Scientist: A glutamate on one helix of this Bacillaceae phage tail assembly protein is ringed by the nanobody's CDR1 and CDR2.

The target is MTQLEKTTNNTASTTTESNEKGIVKFNKPFSFDGETFTQVDVSGVENLTGQDLDDAENMLLRVNKPSMVPEMSMTYLFFLASKATGKPQEFFFQLPAKDSLKVKRTVTSFLNAAE

The starting nanobody is QVQLVESGGGLVQAGGSLRLSCAVSGRGFRIIVAGWFRQAPGKEREFVAGITWRGGSTYVADSAKGRFTISRDNAKNSVYLQMDSLKPEDTALYYCAALIIVRDDETGESEVDDYWGQGTQVTVSS

The two are predicted to dock like this:
Amino acid sequence: MTQLEKTTNNTASTTTESNEKGIVKFNKPFSFDGETFTQVDVSGVENLTGQDLDDAENMLLRVNKPSMVPEMSMTYLFFLASKATGKPQEFFFQLPAKDSLKVKRTVTSFLNAAE
Amino acid sequence: QVQLVESGGGLVQAGGSLRLSCAVSGRGFRIIVAGWFRQAPGKEREFVAGITWRGGSTYVADSAKGRFTISRDNAKNSVYLQMDSLKPEDTALYYCAALIIVRDDETGESEVDDYWGQGTQVTVSS
Repeated sequence: MTQLEKTTNNTASTTTESNEKGIVKFNKPFSFDGETFTQVDVSGVENLTGQDLDDAENMLLRVNKPSMVPEMSMTYLFFLASKATGKPQEFFFQLPAKDSLKVKRTVTSFLNAAE
Repeated sequence: QVQLVESGGGLVQAGGSLRLSCAVSGRGFRIIVAGWFRQAPGKEREFVAGITWRGGSTYVADSAKGRFTISRDNAKNSVYLQMDSLKPEDTALYYCAALIIVRDDETGESEVDDYWGQGTQVTVSS
């Protein structure tokens, strides 16, 4: 069970150690597509395959957007986050800037383990 | 620090050829994708060609298909643009660009960012 859904329990409860490094908690509740979120778990990036990485690289070059407002780094990293969470890429692009940057850093932290 | 240095630009007659080179230098980095963009005076910068680093897949803009070939040399961290059958419309400042993951040796943290060269001028006379 992913920890991407809104938590409603304010009492102390057992947390799973395996998901805490990939959990991005938002500063304020975030509404997307009629649903409200307080966090997103991007730890699934660690389990992406070489095919997923190839898909992300090819996606970047196929969009061919030299005048894009978002940086190539965010486009690449949010594609990986989208693959890992099942949320559309737009979810990540619509986050407030502070939370968006948290996602970027957290996704990136899983990539440098490849060596 | 990671740096991109272009070379190979110059003045050439229409129908001629040029080969652009881009060397990525630095420490603790890995290229994700790399490519070439160009900007003519008064125009927006446009994509010319790109290559994926893992798979080596290439993408070339319609205006350059059949005339330009992009390639890479993994051992030299270098990207090349072979430009054949050049036209006056190809006159522009050509930029190498890459998406690169870099590890900071001091902190151990990594960042993924866009890197751009200074540009090399290509001028095609009629």

Colleague: That is the target's Glu57, numbering each chain sequentially rather than by an antibody scheme. All structures and outcomes here are computed, with no laboratory measurement behind them.

Scientist: What do the CDR2 mutations p.Gly50Tyr and p.Tyr59Asn do together?

Colleague: They are predicted to be neutral, so the template, our best design so far, stays. Tyr50 gains packing against target Leu61 and Met72, and Asn59 adds a hydrogen bond to Leu61's backbone. Binder Thr52 loses target Asn58, however, so gains and losses may cancel.

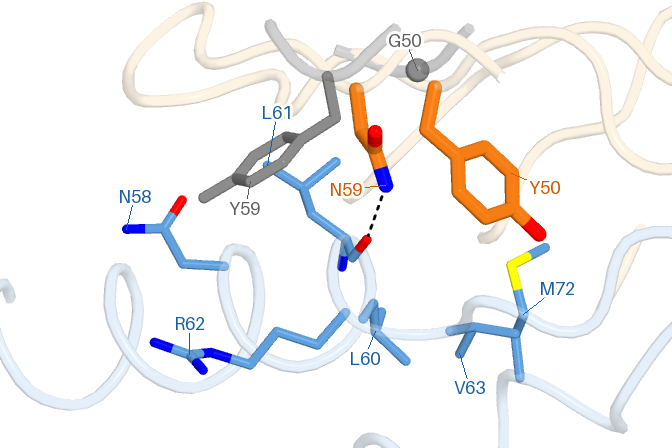
Mutations p.Gly50Tyr and p.Tyr59Asn near target Leu61 and Met72, with old side chains gray, new ones orange and target residues blue. Each close-up shows one of several predicted models, with close polar atoms joined by dashes; only those that persist from model to model count as bonds in the text.

Scientist: And p.Ile32Ser, in CDR1?

Colleague: That variant is predicted to bind worse. Isoleucine rests against target Glu57 and Tyr76. Serine hydrogen-bonds to Glu57 but no longer reaches Tyr76, suggesting that nonpolar bulk is worth more here.

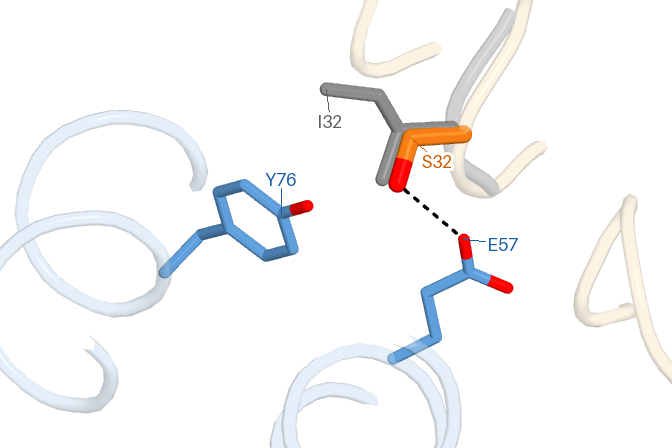
Mutation p.Ile32Ser with target Glu57 and Tyr76.

Scientist: What about p.Ser110Lys with p.Asp113Gly, in CDR3?

Colleague: The pair is predicted to be beneficial and becomes the template. Ser110 only grazes target Thr108, whereas lysine hydrogen-bonds to the backbone of target Ser109 and Leu111. Gly113 gives up a salt bridge with target Lys104 but removes a negative charge near target Glu71. Either mutation could be responsible.

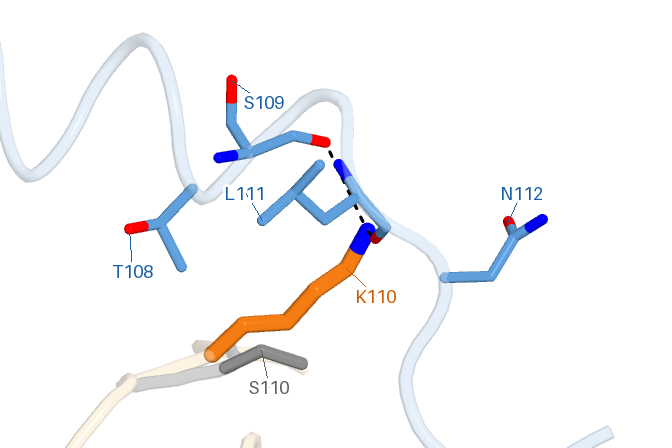
Mutation p.Ser110Lys with target Thr108, Ser109, Leu111 and Asn112.

Scientist: How do p.Ile51Phe and p.Gly55Leu fare in CDR2?

Colleague: Binding is predicted to be worse. Position 51 hardly meets the target either way. Leu55 gains contact with target Asp54, but binder Trp53 and Arg54 lose their backbone hydrogen bonds to Glu57, perhaps because added bulk distorts the loop.

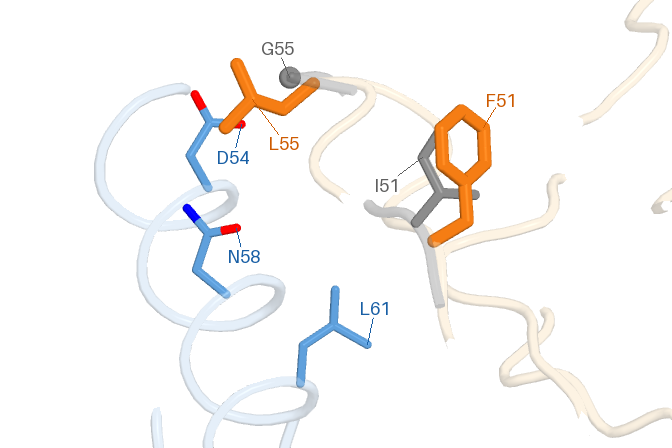
Mutations p.Ile51Phe and p.Gly55Leu with target Asp54, Asn58 and Leu61.

Scientist: And p.Ile101Met, in CDR3?

Colleague: It is expected to give a weaker binder. Both side chains lie against target Leu111 and Ala113, so the contacts don't explain it.

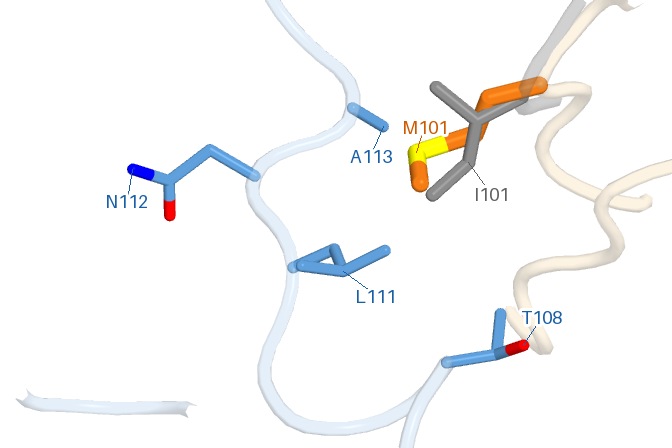
Mutation p.Ile101Met with target Leu111 and Ala113.

Scientist: What of p.Leu99Arg plus p.Asp114Gly, also in CDR3?

Colleague: They are predicted to be strongly deleterious, and the variant cannot be placed reliably on the target. In the template, Leu99 sits against target Met72, Ser73 and Tyr76, while Asp114 makes little contact. A charge may suit that largely nonpolar patch poorly, though glycine could contribute too.

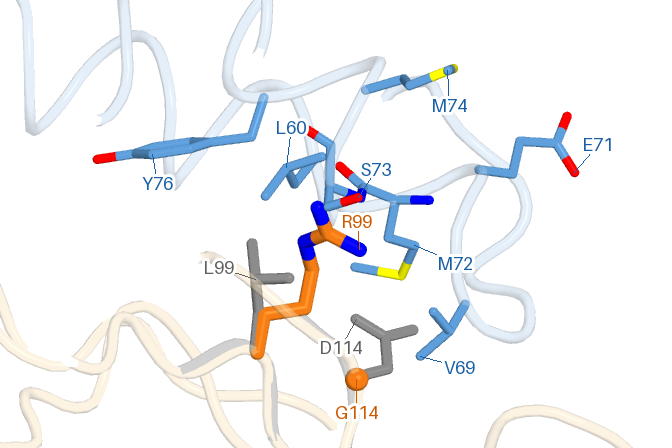
Mutations p.Leu99Arg and p.Asp114Gly, overlaid on the template's pose, near target Met72, Ser73 and Tyr76.

Scientist: What happens with p.Thr52Asp in CDR2?

Colleague: It is predicted to bind far worse. Threonine fits against target Glu57 and Asn58. Aspartate puts a negative charge beside target Asp54 and Glu57, which probably repel it, and binder Trp53 loses its backbone hydrogen bond.

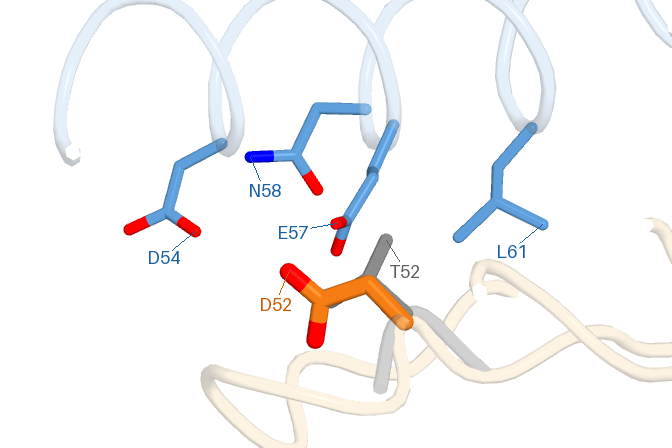
Mutation p.Thr52Asp with target Asp54, Glu57 and Asn58.

Scientist: And p.Arg54Lys, in the same loop?

Colleague: We expect a weaker binder. Arginine forms a salt bridge with target Asp54, leans on Leu53 and makes a backbone hydrogen bond to Glu57. Lysine merely brushes Glu57. Charge alone seems insufficient without arginine's reach and broad guanidinium group.

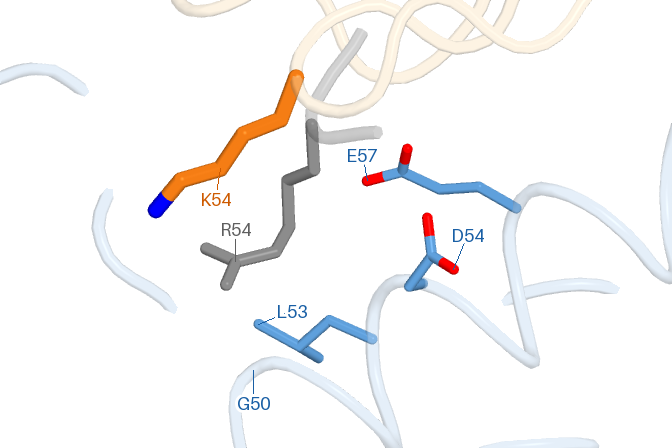
Mutation p.Arg54Lys with target Leu53, Asp54 and Glu57.

Scientist: How about p.Thr52His?

Colleague: This mutation is predicted to be deleterious. Histidine adds a hydrogen bond to target Asn58 and contact with Leu61, but the nanobody shifts, and binder Arg30 and Trp53 lose hydrogen bonds. The ring may be too large for this spot.

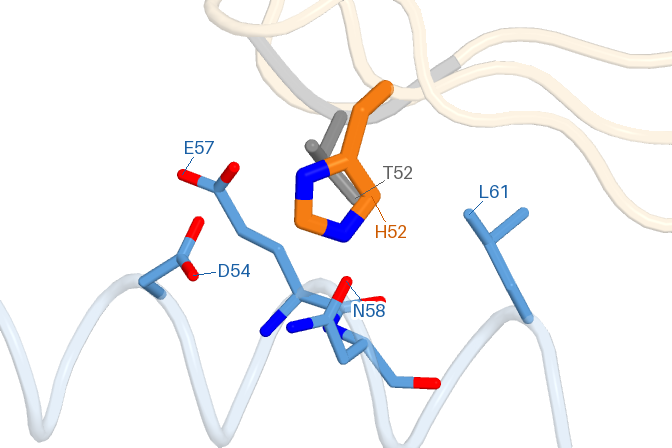
Mutation p.Thr52His with target Glu57, Asn58 and Leu61.

Scientist: And p.Asp114Leu, in CDR3?

Colleague: That variant is expected to be a much stronger binder and becomes the template. Aspartate scarcely meets target Val69 and Met72, while leucine settles against Met68 and Val69. A hydrophobic side chain probably suits this greasy loop better than a carboxylate, which is costly to shield from water.

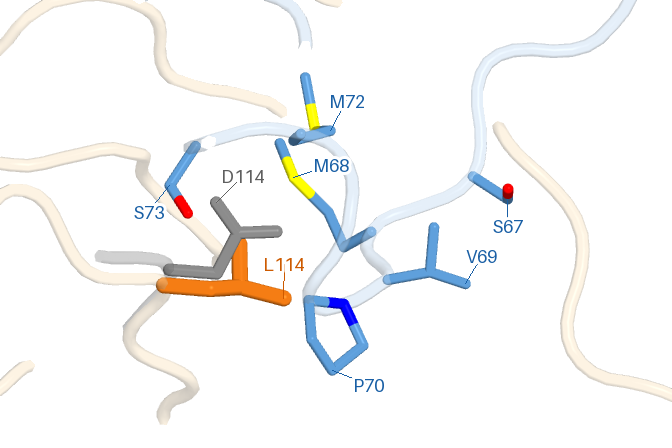
Mutation p.Asp114Leu with target Met68, Val69 and Met72.

Scientist: What about p.Ile51Leu in CDR2 with p.Arg103Lys in CDR3?

Colleague: Together they are predicted to bind worse. Before and after, these positions only skim target Leu61 and Ala113, respectively, so the contacts offer no reason.

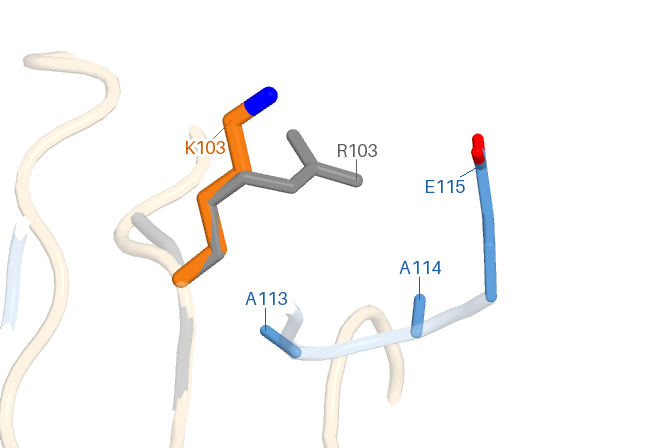
Mutation p.Arg103Lys with target Ala113, Ala114 and Glu115.

Scientist: And p.Gly28Ser in CDR1 with p.Thr52Leu?

Colleague: The prediction is far worse binding. Position 28 stays marginal. Leu52 adds contact with target Leu61, but binder Val33 loses target Glu57, and binder Ser57 loses its hydrogen bond to target Asn58. Crowding at 52 would fit the histidine result, though Ser28 may share the blame.

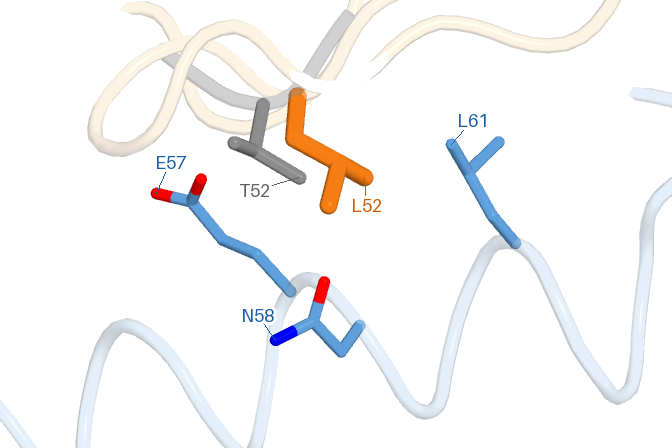
Mutation p.Thr52Leu with target Glu57, Asn58 and Leu61.

Scientist: How does p.Arg54Glu with p.Leu99Tyr turn out?

Colleague: It is expected to be a much weaker binder. Glu54 forfeits the salt bridge to target Asp54 and brings a like charge near Glu57. Tyr99 leaves target Ser73 and Tyr76 for Leu60, Met68 and the Val69 backbone, keeping Met72. Both mutations could plausibly hurt.

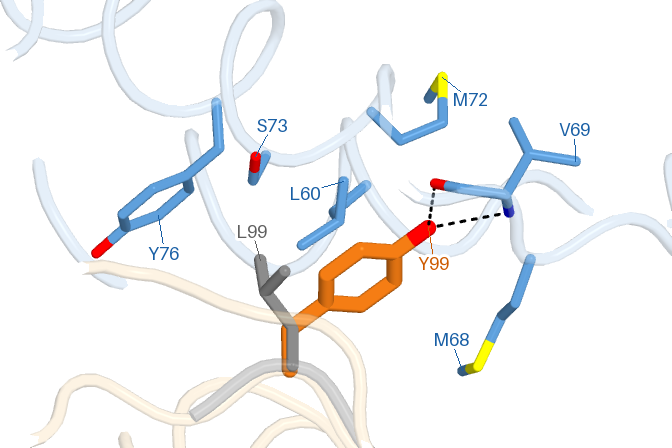
Mutation p.Leu99Tyr with target Leu60, Met68, Met72 and Tyr76.

Scientist: What about p.Gly28Gln and p.Val33Leu, both in CDR1?

Colleague: They are predicted to be deleterious. Gln28, like glycine, hardly reaches the target. Leu33 keeps target Leu60 and Leu61 but trades Glu57 for Met68, hinting that the shorter valine fits the helix better.

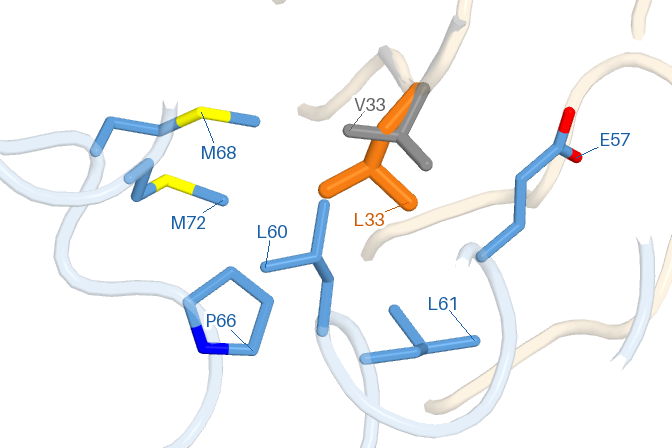
Mutation p.Val33Leu with target Glu57, Leu60, Leu61 and Met68.

Scientist: And p.Arg54Asn with the CDR3 mutation p.Val112Pro?

Colleague: This variant is predicted to bind much worse. Asn54 hydrogen-bonds to target Glu57 but loses arginine's hold on Gly50, Leu53 and Asp54. Pro112 retains valine's contacts with target Ser73 and Leu77. Losing arginine is the likelier cause, although proline could also strain its loop.

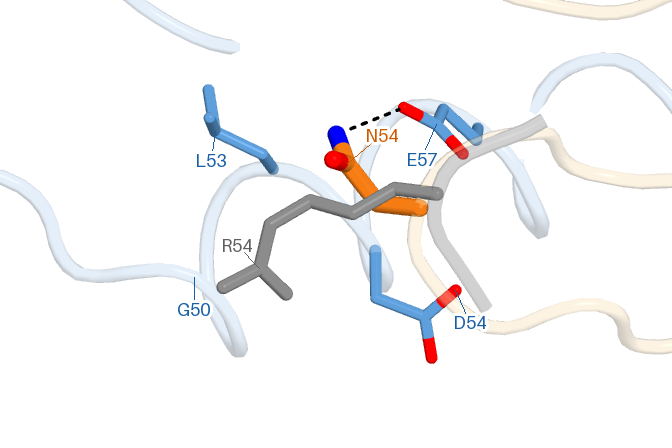
Mutation p.Arg54Asn with target Gly50, Leu53, Asp54 and Glu57.

Scientist: What does p.Leu99Ile do alone?

Colleague: It is expected to make a weaker binder. Isoleucine keeps target Met72 but loses Ser73 and Tyr76. With the two side chains equal in size and both hydrophobic, shape appears to matter.

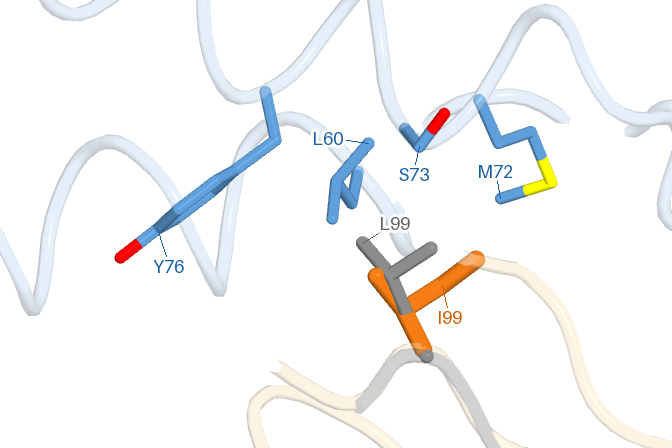
Mutation p.Leu99Ile with target Met72, Ser73 and Tyr76.

Scientist: And p.Phe29Val in CDR1 with p.Ile101Arg?

Colleague: The pair is predicted to be highly deleterious. Val29 loses phenylalanine's faint contact with target Ala114. Arg101 gives up isoleucine's packing against target Leu111 and Ala113, and binder Arg30 loses its hydrogen bond to the target's Asn112 backbone. Charge may disrupt this nonpolar contact, but the two effects aren't separable.

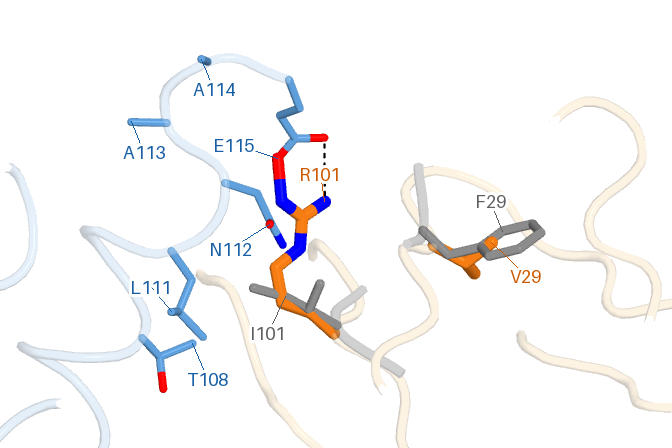
Mutations p.Phe29Val and p.Ile101Arg with target Leu111, Asn112, Ala113 and Ala114.

Scientist: Which design comes out best?

Colleague: The template carrying p.Ser110Lys, p.Asp113Gly and p.Asp114Leu. It is predicted to bind far better than the start, with a confidently modelled interface.

Its sequence is QVQLVESGGGLVQAGGSLRLSCAVSGRGFRIIVAGWFRQAPGKEREFVAGITWRGGSTYVADSAKGRFTISRDNAKNSVYLQMDSLKPEDTALYYCAALIIVRDDETGEKEVGLYWGQGTQVTVSS

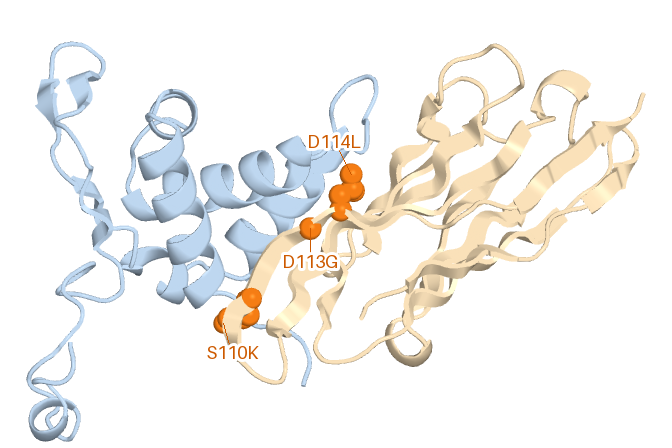
The final complex, target pale blue and binder pale orange, with side chains that differ from the start as orange spheres.

Scientist: So what does this target want from a binder?

Colleague: Along its acidic helix, around Asp54 and Glu57, the predictions favor arginine at binder position 54, a small uncharged threonine at 52, and Ile32 and Val33 packed alongside. The target's nonpolar surfaces favor well-fitted hydrophobic residues from the binder: Leu99 against Met72 and Tyr76, Ile101 against Leu111 and Ala113, and Leu114 against Met68 and Val69, the clearest single gain. Binder Lys110, bonding to the target's backbone, and Gly113 are favored as a pair.

The predictions argue against negative charge near the target's acidic residues, extra bulk at 52 and, less certainly, charge at 99 or 101. Even conservative swaps at 54, 99 and 101 are disfavored, and a new hydrogen bond is no assurance of improvement when existing contacts are lost.